Scientist: How does a small helical binder grip a surface where aromatic and aliphatic side chains lie among charged ones? The target is a GAF domain-containing protein, and the site is mostly helical.

The target sequence is: MAHGENFQVKKGTIPSDAEKFVLYENVALALGGMLAGESDPIVIMSTIVAALHQSMPHYFWTGFYRVIDEELVVGPYQGTPACLRIAKGRGVCGTAWAENKIIRVDDVHSFPGHIACDARSASEIVVPWHDRVGHVTAVLDVDSSLLAAFTEIDESFLSALSAKLPIG

The starting minibinder, of 73 residues, is: MSPKEKIRKDLKEMKQIVTDGLFAVFMQKGETQQEVKESGGDPDLKEIVEKLKEIFKKLAEIRAIIREMLKLV

In silico complex, binder last:
């Protein structure tokens, strides 16, 4: 079954593998339709964040941090207020940027140097996003209030999405 | 790392690769279906869509096998 009123979903649970596939497939179809022909980074980032955050029940905070003047600066997001700026190499987001690598953390309190912007964050996945020539221009940061909320399914989908929708 | 821990790690990496493949095939199928629509039903593109559906099913079966193997380690 499709979601009720578009992307409104009950929060606070981790979907099964099968549920994640269905939810992510619906997100991909919706984004494909909404973003056809779009190139404005704010439009793209805002729409991705909204579709993901409103569709996925384990997403507590969903947002982009943009690379500006050698630091990460918060961009479009949904969830509670967040850290405004993050240094390269600091926290999960700064590490993902510095290493140009998806970082998936089952328990944020076990990640050396974790930056706790919201104390309710328990697990996290951060995905570097690139422009058309391959430079990292942003990271997508997703936090869950549940431990081990992100698996290879979340990672694979977000990686595929980032490849289809470059920023810049 | 014990032999079973090494095997478990390798199997998780294989599962990741197969899952990446599932989403890549899904995305390509969506793009190709759009081209079928825009072309007024090009039969070669329709055949490619059917092959992509077949590939998706096979990758899902492979992923299921890896999940069963992970129960052993």
């Amino acid at each position: 079954m499709a979601h009720g009123e578009n992307f409104q979903v009950k929060k606070g649970t981790i979907p099964s593998d099968a549920e994640k596939f269905v939810l992510y497939e619906n997100v991909a179809l919706a984004l494909g339709g909404m973003l056809a022909g779009e190139s404005d980074p704010i439009v793209i980032m805002s729409t991705i964040v909204a579709a993901l955050h409103q569709s996925m029940p384990h997403y507590f905070w969903t947002g982009f941090y943009r690379v500006i003047d050698e630091e990460l600066v918060v961009g479009p997001y949904q969830g509670t207020p967040a850290c405004l700026r993050i240094a390269k190499g600091r926290g999960v987001c700064g590490t993902a940027w510095a290493e140009n690598k998806i970082i998936r953390v089952d328990d944020v309190h076990s990640f050396p140097g974790h930056i706790a912007c919201d104390a309710r964050s328990a697990s996290e996945i951060v995905v570097p996003w690139h422009d058309r020539v391959g430079h990292v221009t942003a990271v997508l940061d997703v936090d869950s209030s549940l431990l081990a909320a992100f698996t290879e399914i979340d990672e694979s989908f977000l990686s595929a999405l980032s490849a289809k929708l470059p920023i810049g | 790392m014990s032999p079973k821990e090494k095997i478990r790690k390798d199997l998780k990496e294989m599962k990741q690769i197969v899952t990446d493949g599932l989403f890549a095939v899904f995305m390509q199928k969506g793009e190709t279906q759009q081209e079928v629509k825009e072309s007024g039903g090009d039969p070669d593109l329709k055949e490619i869509v059917e092959k992509l559906k077949e590939i998706f099913k096979k990758l899902a079966e492979i992923r299921a096998i890896i999940r069963e193997m992970l129960k052993l380690v």

Colleague: It has to cover nonpolar surface while leaving polar groups with partners or water. Nothing here comes from an assay; structures and binding effects alike are a model's predictions.

Scientist: Binder Phe23, on the first helix, rests against the target's Phe21, Tyr24, Ile153, Ser156 and Phe157. What does Phe23Tyr do?

Colleague: Computed binding goes down sharply, and no reliable pose emerges. The added hydroxyl probably suits this largely nonpolar pocket poorly.

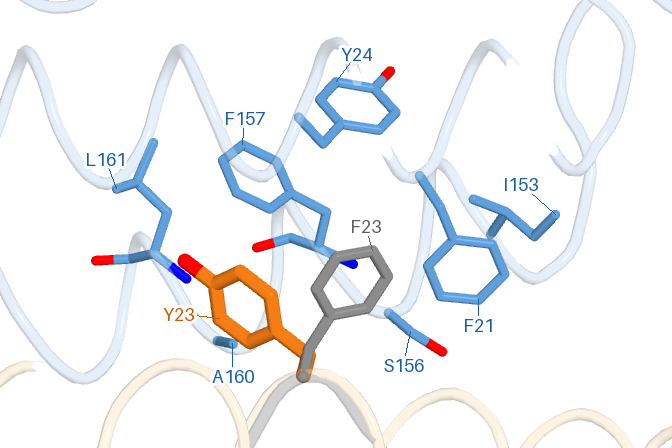
Phe23Tyr on the earlier pose, with the old side chain gray, the new one orange and target residues, including Tyr24 and Phe157, blue. These views use one predicted model apiece and draw its polar contacts as dashes; the text counts only contacts that most of the models share.

Scientist: And Phe23Trp with Gln16Arg? Binder Gln16, on the same helix, touches target Glu152 and hydrogen-bonds to Ser156.

Colleague: That design ranks far lower and has no dependable pose. Tryptophan may be too bulky, though either replacement could be responsible.

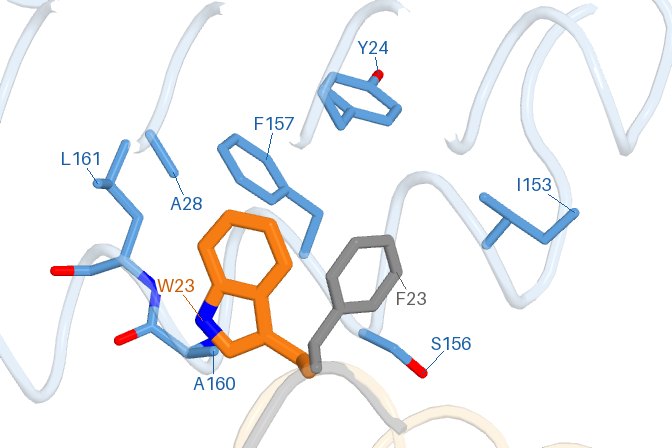
Phe23Trp on the earlier pose, near target Tyr24, Ile153 and Phe157.

Scientist: Binder Phe26 lies against target Glu25. What about Phe26Arg?

Colleague: The modelled interface improves, making this the best design so far. Arginine reaches target Glu25, Ala28 and Leu29, and its charge plausibly suits the acidic neighbor. Elsewhere, binder Gln28 gains a hydrogen bond to target Lys164, while binder Lys15 loses its salt bridge to target Glu152.

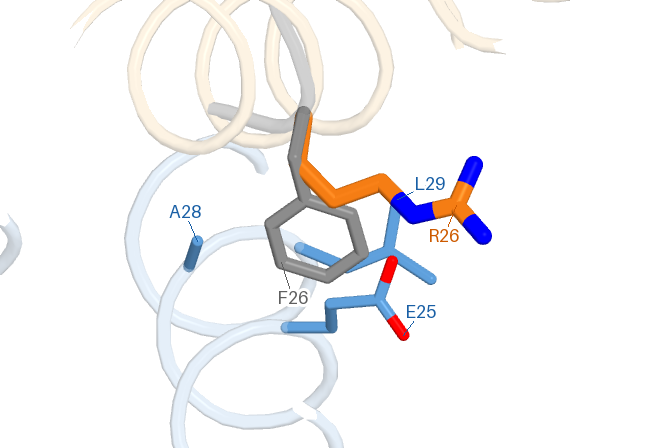
Phe26Arg beside target Glu25, Ala28 and Leu29, with the old binder laid onto the new pose.

Scientist: Next door, binder Met27 touches target Ala28, Ala160, Leu161 and Lys164. How does Met27Leu fare?

Colleague: It is predicted to be beneficial and is carried forward. Leucine keeps the same partners, although binder Arg26 slips away from target Glu25 and Ala28. A less flexible side chain may fill that space at a lower entropic cost.

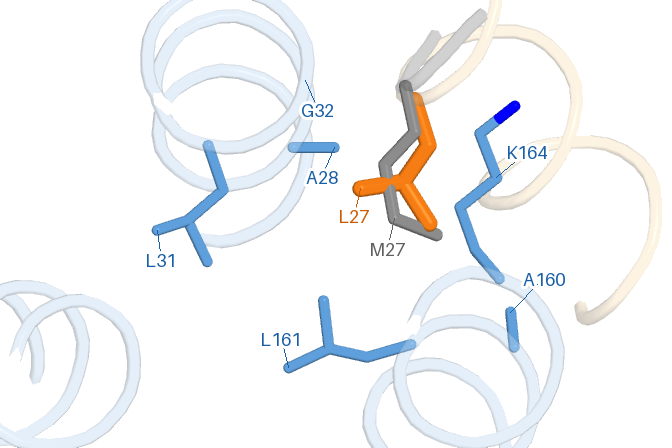
Met27Leu among target Ala28, Ala160, Leu161 and Lys164.

Scientist: Binder Asp20 touches and hydrogen-bonds to target Ser156. What happens with Asp20Asn?

Colleague: The design is far less likely to bind, by the model, and cannot be placed with confidence. Asparagine can also form hydrogen bonds, so the contacts don't explain this.

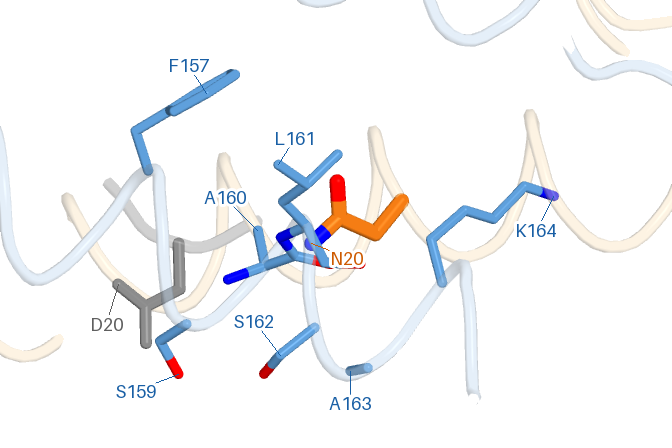
Asp20Asn on the earlier pose, near target Ser159 and Ala160.

Scientist: Take Thr19Phe with Glu31Arg. Binder Thr19 touches target Ser156, while binder Glu31 meets target Gly32 and Ala36 and forms a salt bridge with Lys164.

Colleague: The modelled interface deteriorates greatly. Phenylalanine reaches target Phe21, Ile153, Ser156 and Phe157, and arginine stays on Gly32 and Ala36, but the salt bridge goes. Binder Asp20 also loses target Ser156, and binder Phe23 loses target Ile153. Crowding, charge reversal or both may be to blame.

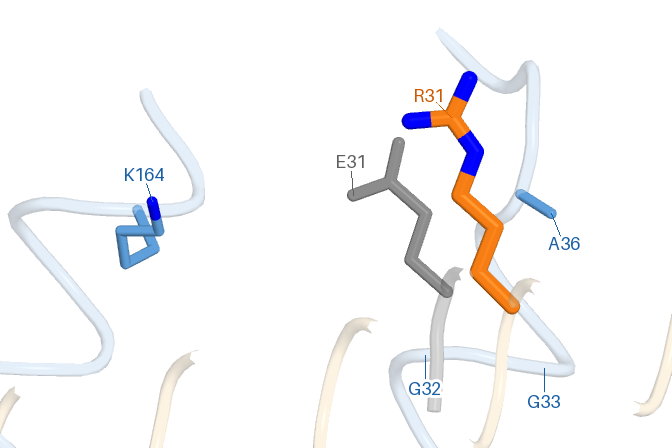
Glu31Arg beside target Gly32, Ala36 and Lys164.

Scientist: Binder Leu22 touches target Phe21, and Arg63, on the binder's second helix, only grazes target Ile153. What of Leu22Phe with Arg63Trp?

Colleague: Computed binding falls steeply, leaving no trustworthy pose. The larger rings may not fit, but their effects can't be separated.

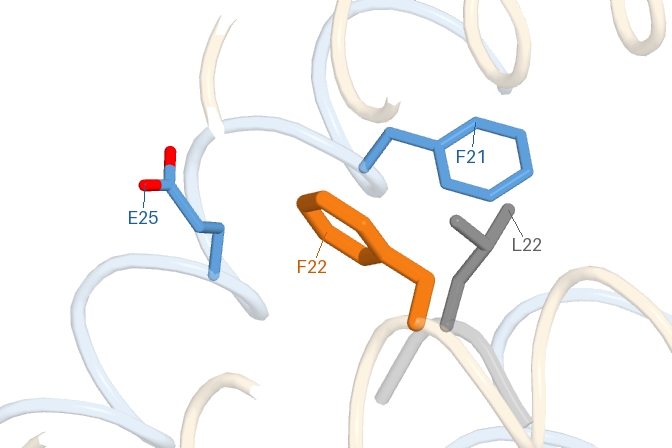
Leu22Phe near target Phe21 and Glu25.

Scientist: How about Gln28Glu with Gln34Glu? Binder Gln28 hydrogen-bonds to target Lys164, and binder Gln34 lies over target Gly33 and Ala36.

Colleague: The pair is predicted to be neutral and isn't kept. Glu28 makes a salt bridge with the lysine, and Glu34 retains the same neighbors. The cost of desolvating the charges may offset their attraction.

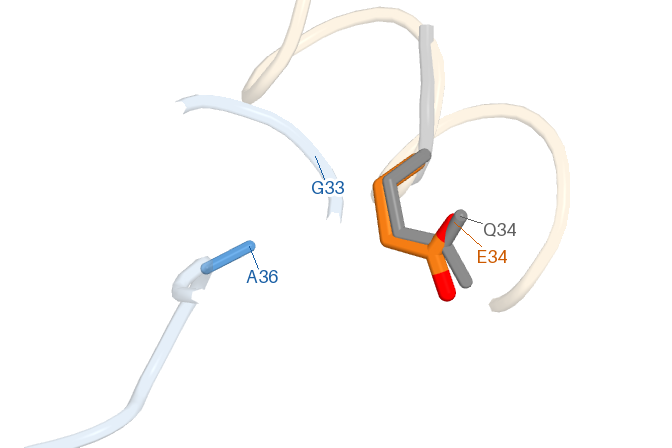
Gln34Glu beside target Gly33 and Ala36.

Scientist: And Gln34Met alone, at that same glycine and alanine?

Colleague: It ranks far lower, with no convincing placement. Since glutamate is tolerated, the position may need a polar tip, though the contacts don't show why.

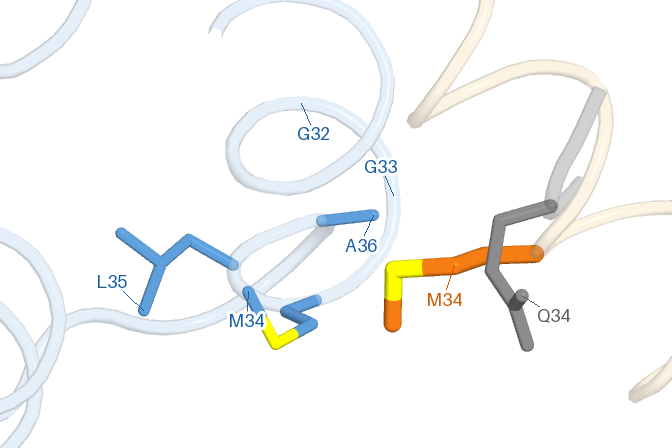
Gln34Met on the earlier pose, near target Gly33 and Ala36.

Scientist: Binder Glu35 has no steady partner, and Phe56, on the second helix, touches target Phe21 and Glu25. What do Glu35Tyr and Phe56Trp do together?

Colleague: Computed binding goes up, and both join the best design so far. Tyr35 meets the target's loop at Ala36 and hydrogen-bonds to the Gly37 backbone. Trp56 keeps the old contacts and adds a hydrogen bond to target Glu25, which binder Arg26 touches again. Each ring combines packing with a polar group, so either could supply the gain.

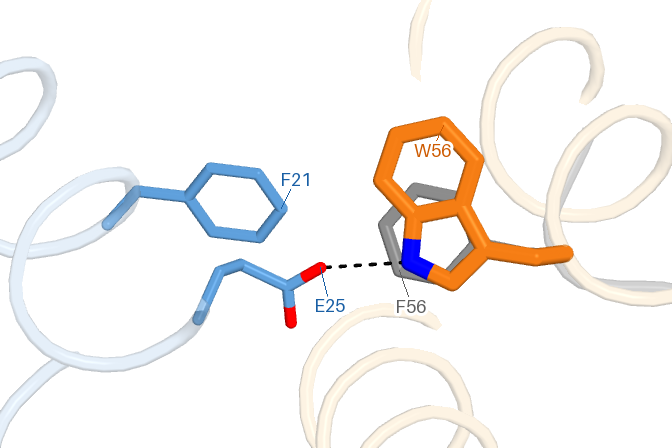
Phe56Trp beside target Phe21 and Glu25.

Scientist: Consider Asp20Thr with Lys29Ile. Binder Asp20 still bonds to target Ser156, and binder Lys29 leans on target Leu29.

Colleague: This design ranks higher, and both replacements stay. Thr20 keeps the hydrogen bond and also touches target Ala160, Ile29 remains on the leucine, and binder Gln16 gains hydrogen bonds to target Glu155 and Ser156. Better nonpolar packing at either position may help. Position 20 evidently can do without a charge.

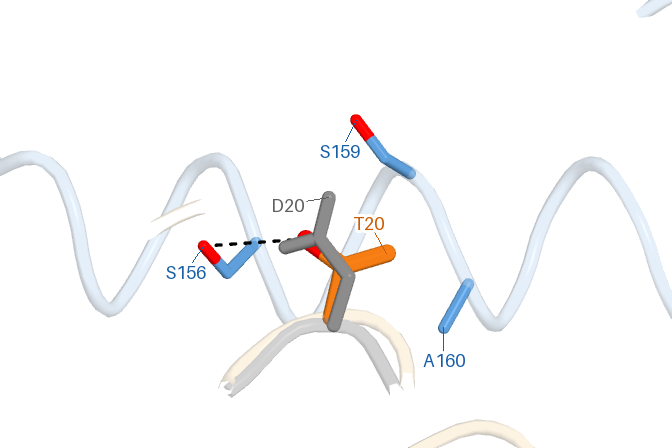
Asp20Thr near target Ser156, Ser159 and Ala160.

Scientist: What does Gln28Asp do, given that glutamine's hydrogen bond to target Lys164?

Colleague: Computed binding is about the same, so Gln28 stays. Aspartate forms a salt bridge, as glutamate does, suggesting that neutral and acidic partners serve this lysine similarly.

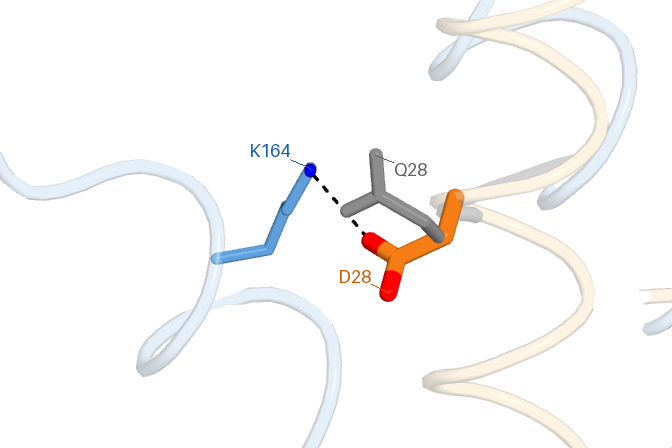
Gln28Asp beside target Lys164.

Scientist: What about Phe23His with Glu31His? Binder Phe23 sits in its pocket, now also touching target Glu25, and binder Glu31 holds target Gly32, Ala36 and Lys164.

Colleague: The pair is predicted to be strongly deleterious, and the pose becomes uncertain. A smaller, more polar ring in the pocket could be the cause, as could removing the lysine's acidic partner.

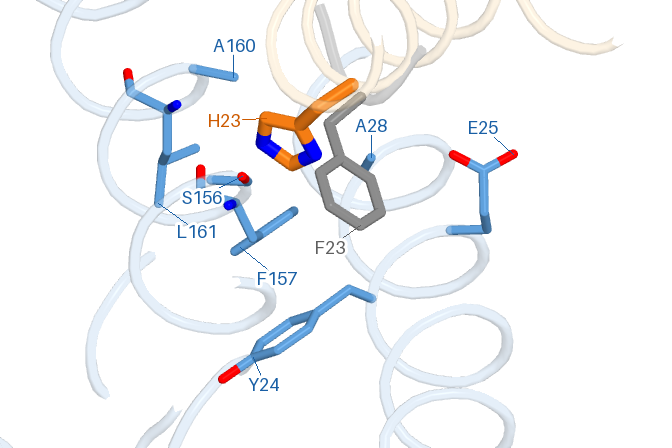
Phe23His on the earlier pose, near target Tyr24, Ser156 and Phe157.

Scientist: Binder Arg26 now touches target Glu25, Ala28 and Leu29, with a salt bridge to the glutamate, and binder Tyr35 holds the loop. How do Arg26Phe and Tyr35Trp fare?

Colleague: The modelled interface deteriorates, so neither is kept. Phe26 touches target Phe21, Glu25 and Leu29 without the salt bridge, and Trp35 keeps target Ala36 but loses the bond to Gly37. Binder Trp56 also loses its contacts. Any of these losses might matter.

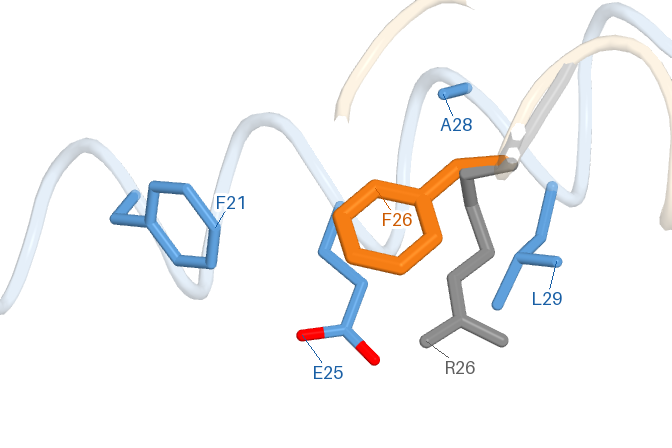
Arg26Phe among target Phe21, Glu25, Ala28 and Leu29.

Scientist: And Leu22Gln, where the binder's leucine rests on target Phe21?

Colleague: It ranks about level, and leucine stays. Glutamine touches the same ring, so this contact seems not to require a fully nonpolar side chain.

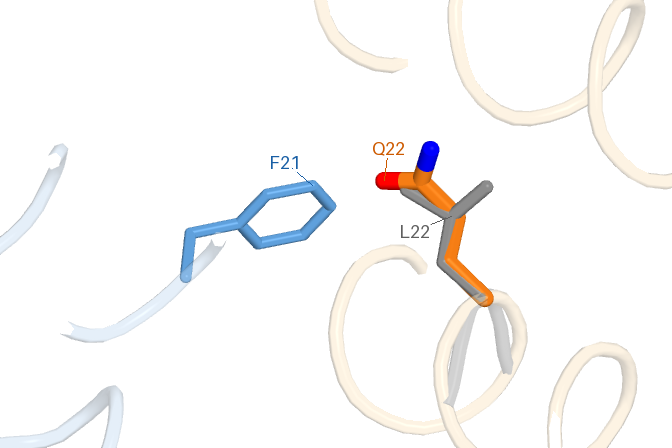
Leu22Gln beside target Phe21.

Scientist: Binder Tyr35 touches target Ala36 and bonds to Gly37. What does Tyr35Met do?

Colleague: It is predicted to be neutral and isn't adopted. Methionine makes no lasting contact, so the tyrosine's hold on the loop looks dispensable. That hints that Trp56 matters more in their joint gain.

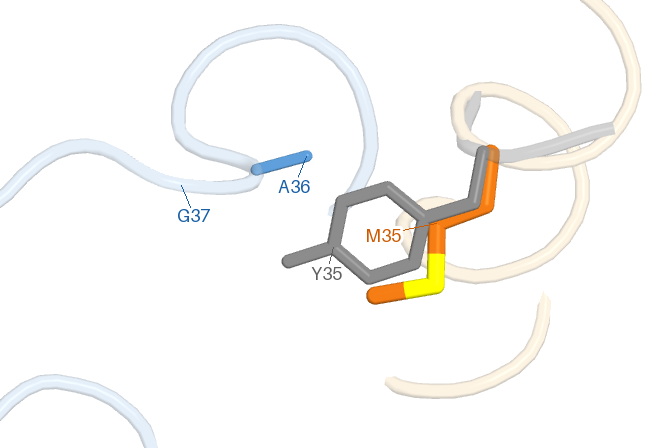
Tyr35Met near target Ala36 and Gly37.

Scientist: What about Phe23Lys, where the binder's ring sits among target Phe21, Tyr24, Ile153 and Phe157?

Colleague: By the model, the design is much less likely to bind, and it finds no reliable pose. Burying a charge there is probably costly, and phenylalanine seems to match the pocket in both shape and polarity.

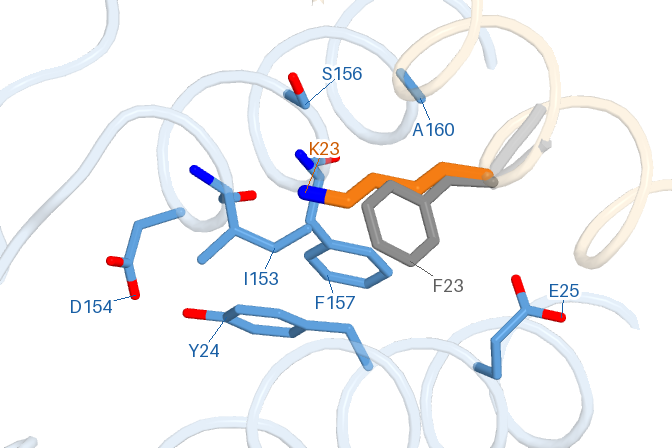
Phe23Lys on the earlier pose, near target Tyr24, Ile153 and Phe157.

Scientist: Which design is best overall?

Colleague: The one carrying Asp20Thr, Phe26Arg, Met27Leu, Lys29Ile, Glu35Tyr and Phe56Trp. It ranks far higher than the start, and its interface is predicted with confidence.

Its sequence is: MSPKEKIRKDLKEMKQIVTTGLFAVRLQIGETQQYVKESGGDPDLKEIVEKLKEIWKKLAEIRAIIREMLKLV

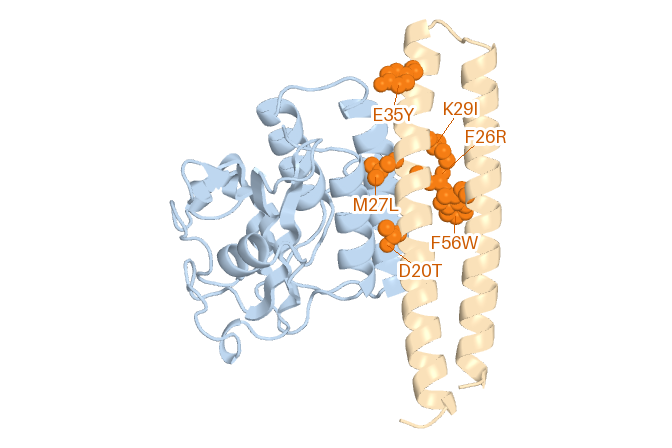
The whole final complex, with the target pale blue, the binder pale orange and side chains that differ from the start as orange spheres.

Scientist: So what does this target want from a binder?

Colleague: The predictions favor a nonpolar center on the binder's first helix, with Phe23 in the aromatic pocket and Leu27 against target Ala28, Ala160 and Leu161. Around it they favor polar partners: binder Arg26 for target Glu25, Thr20 for target Ser156 and Glu31 for target Lys164. Binder Ile29 covers target Leu29, and Trp56 reaches target Phe21 and Glu25 from the second helix. Support for Thr20, Ile29, Glu31 and Trp56 comes only from paired replacements.

Binder positions 22, 28 and 35 tolerate some variation. The predictions argue against tyrosine or lysine at 23, asparagine at 20 and methionine at 34. Less certainly, because the replacements come in pairs, they also disfavor other rings at 23, added aromatic bulk at 19, 22 or 63, and giving up the acid at 31.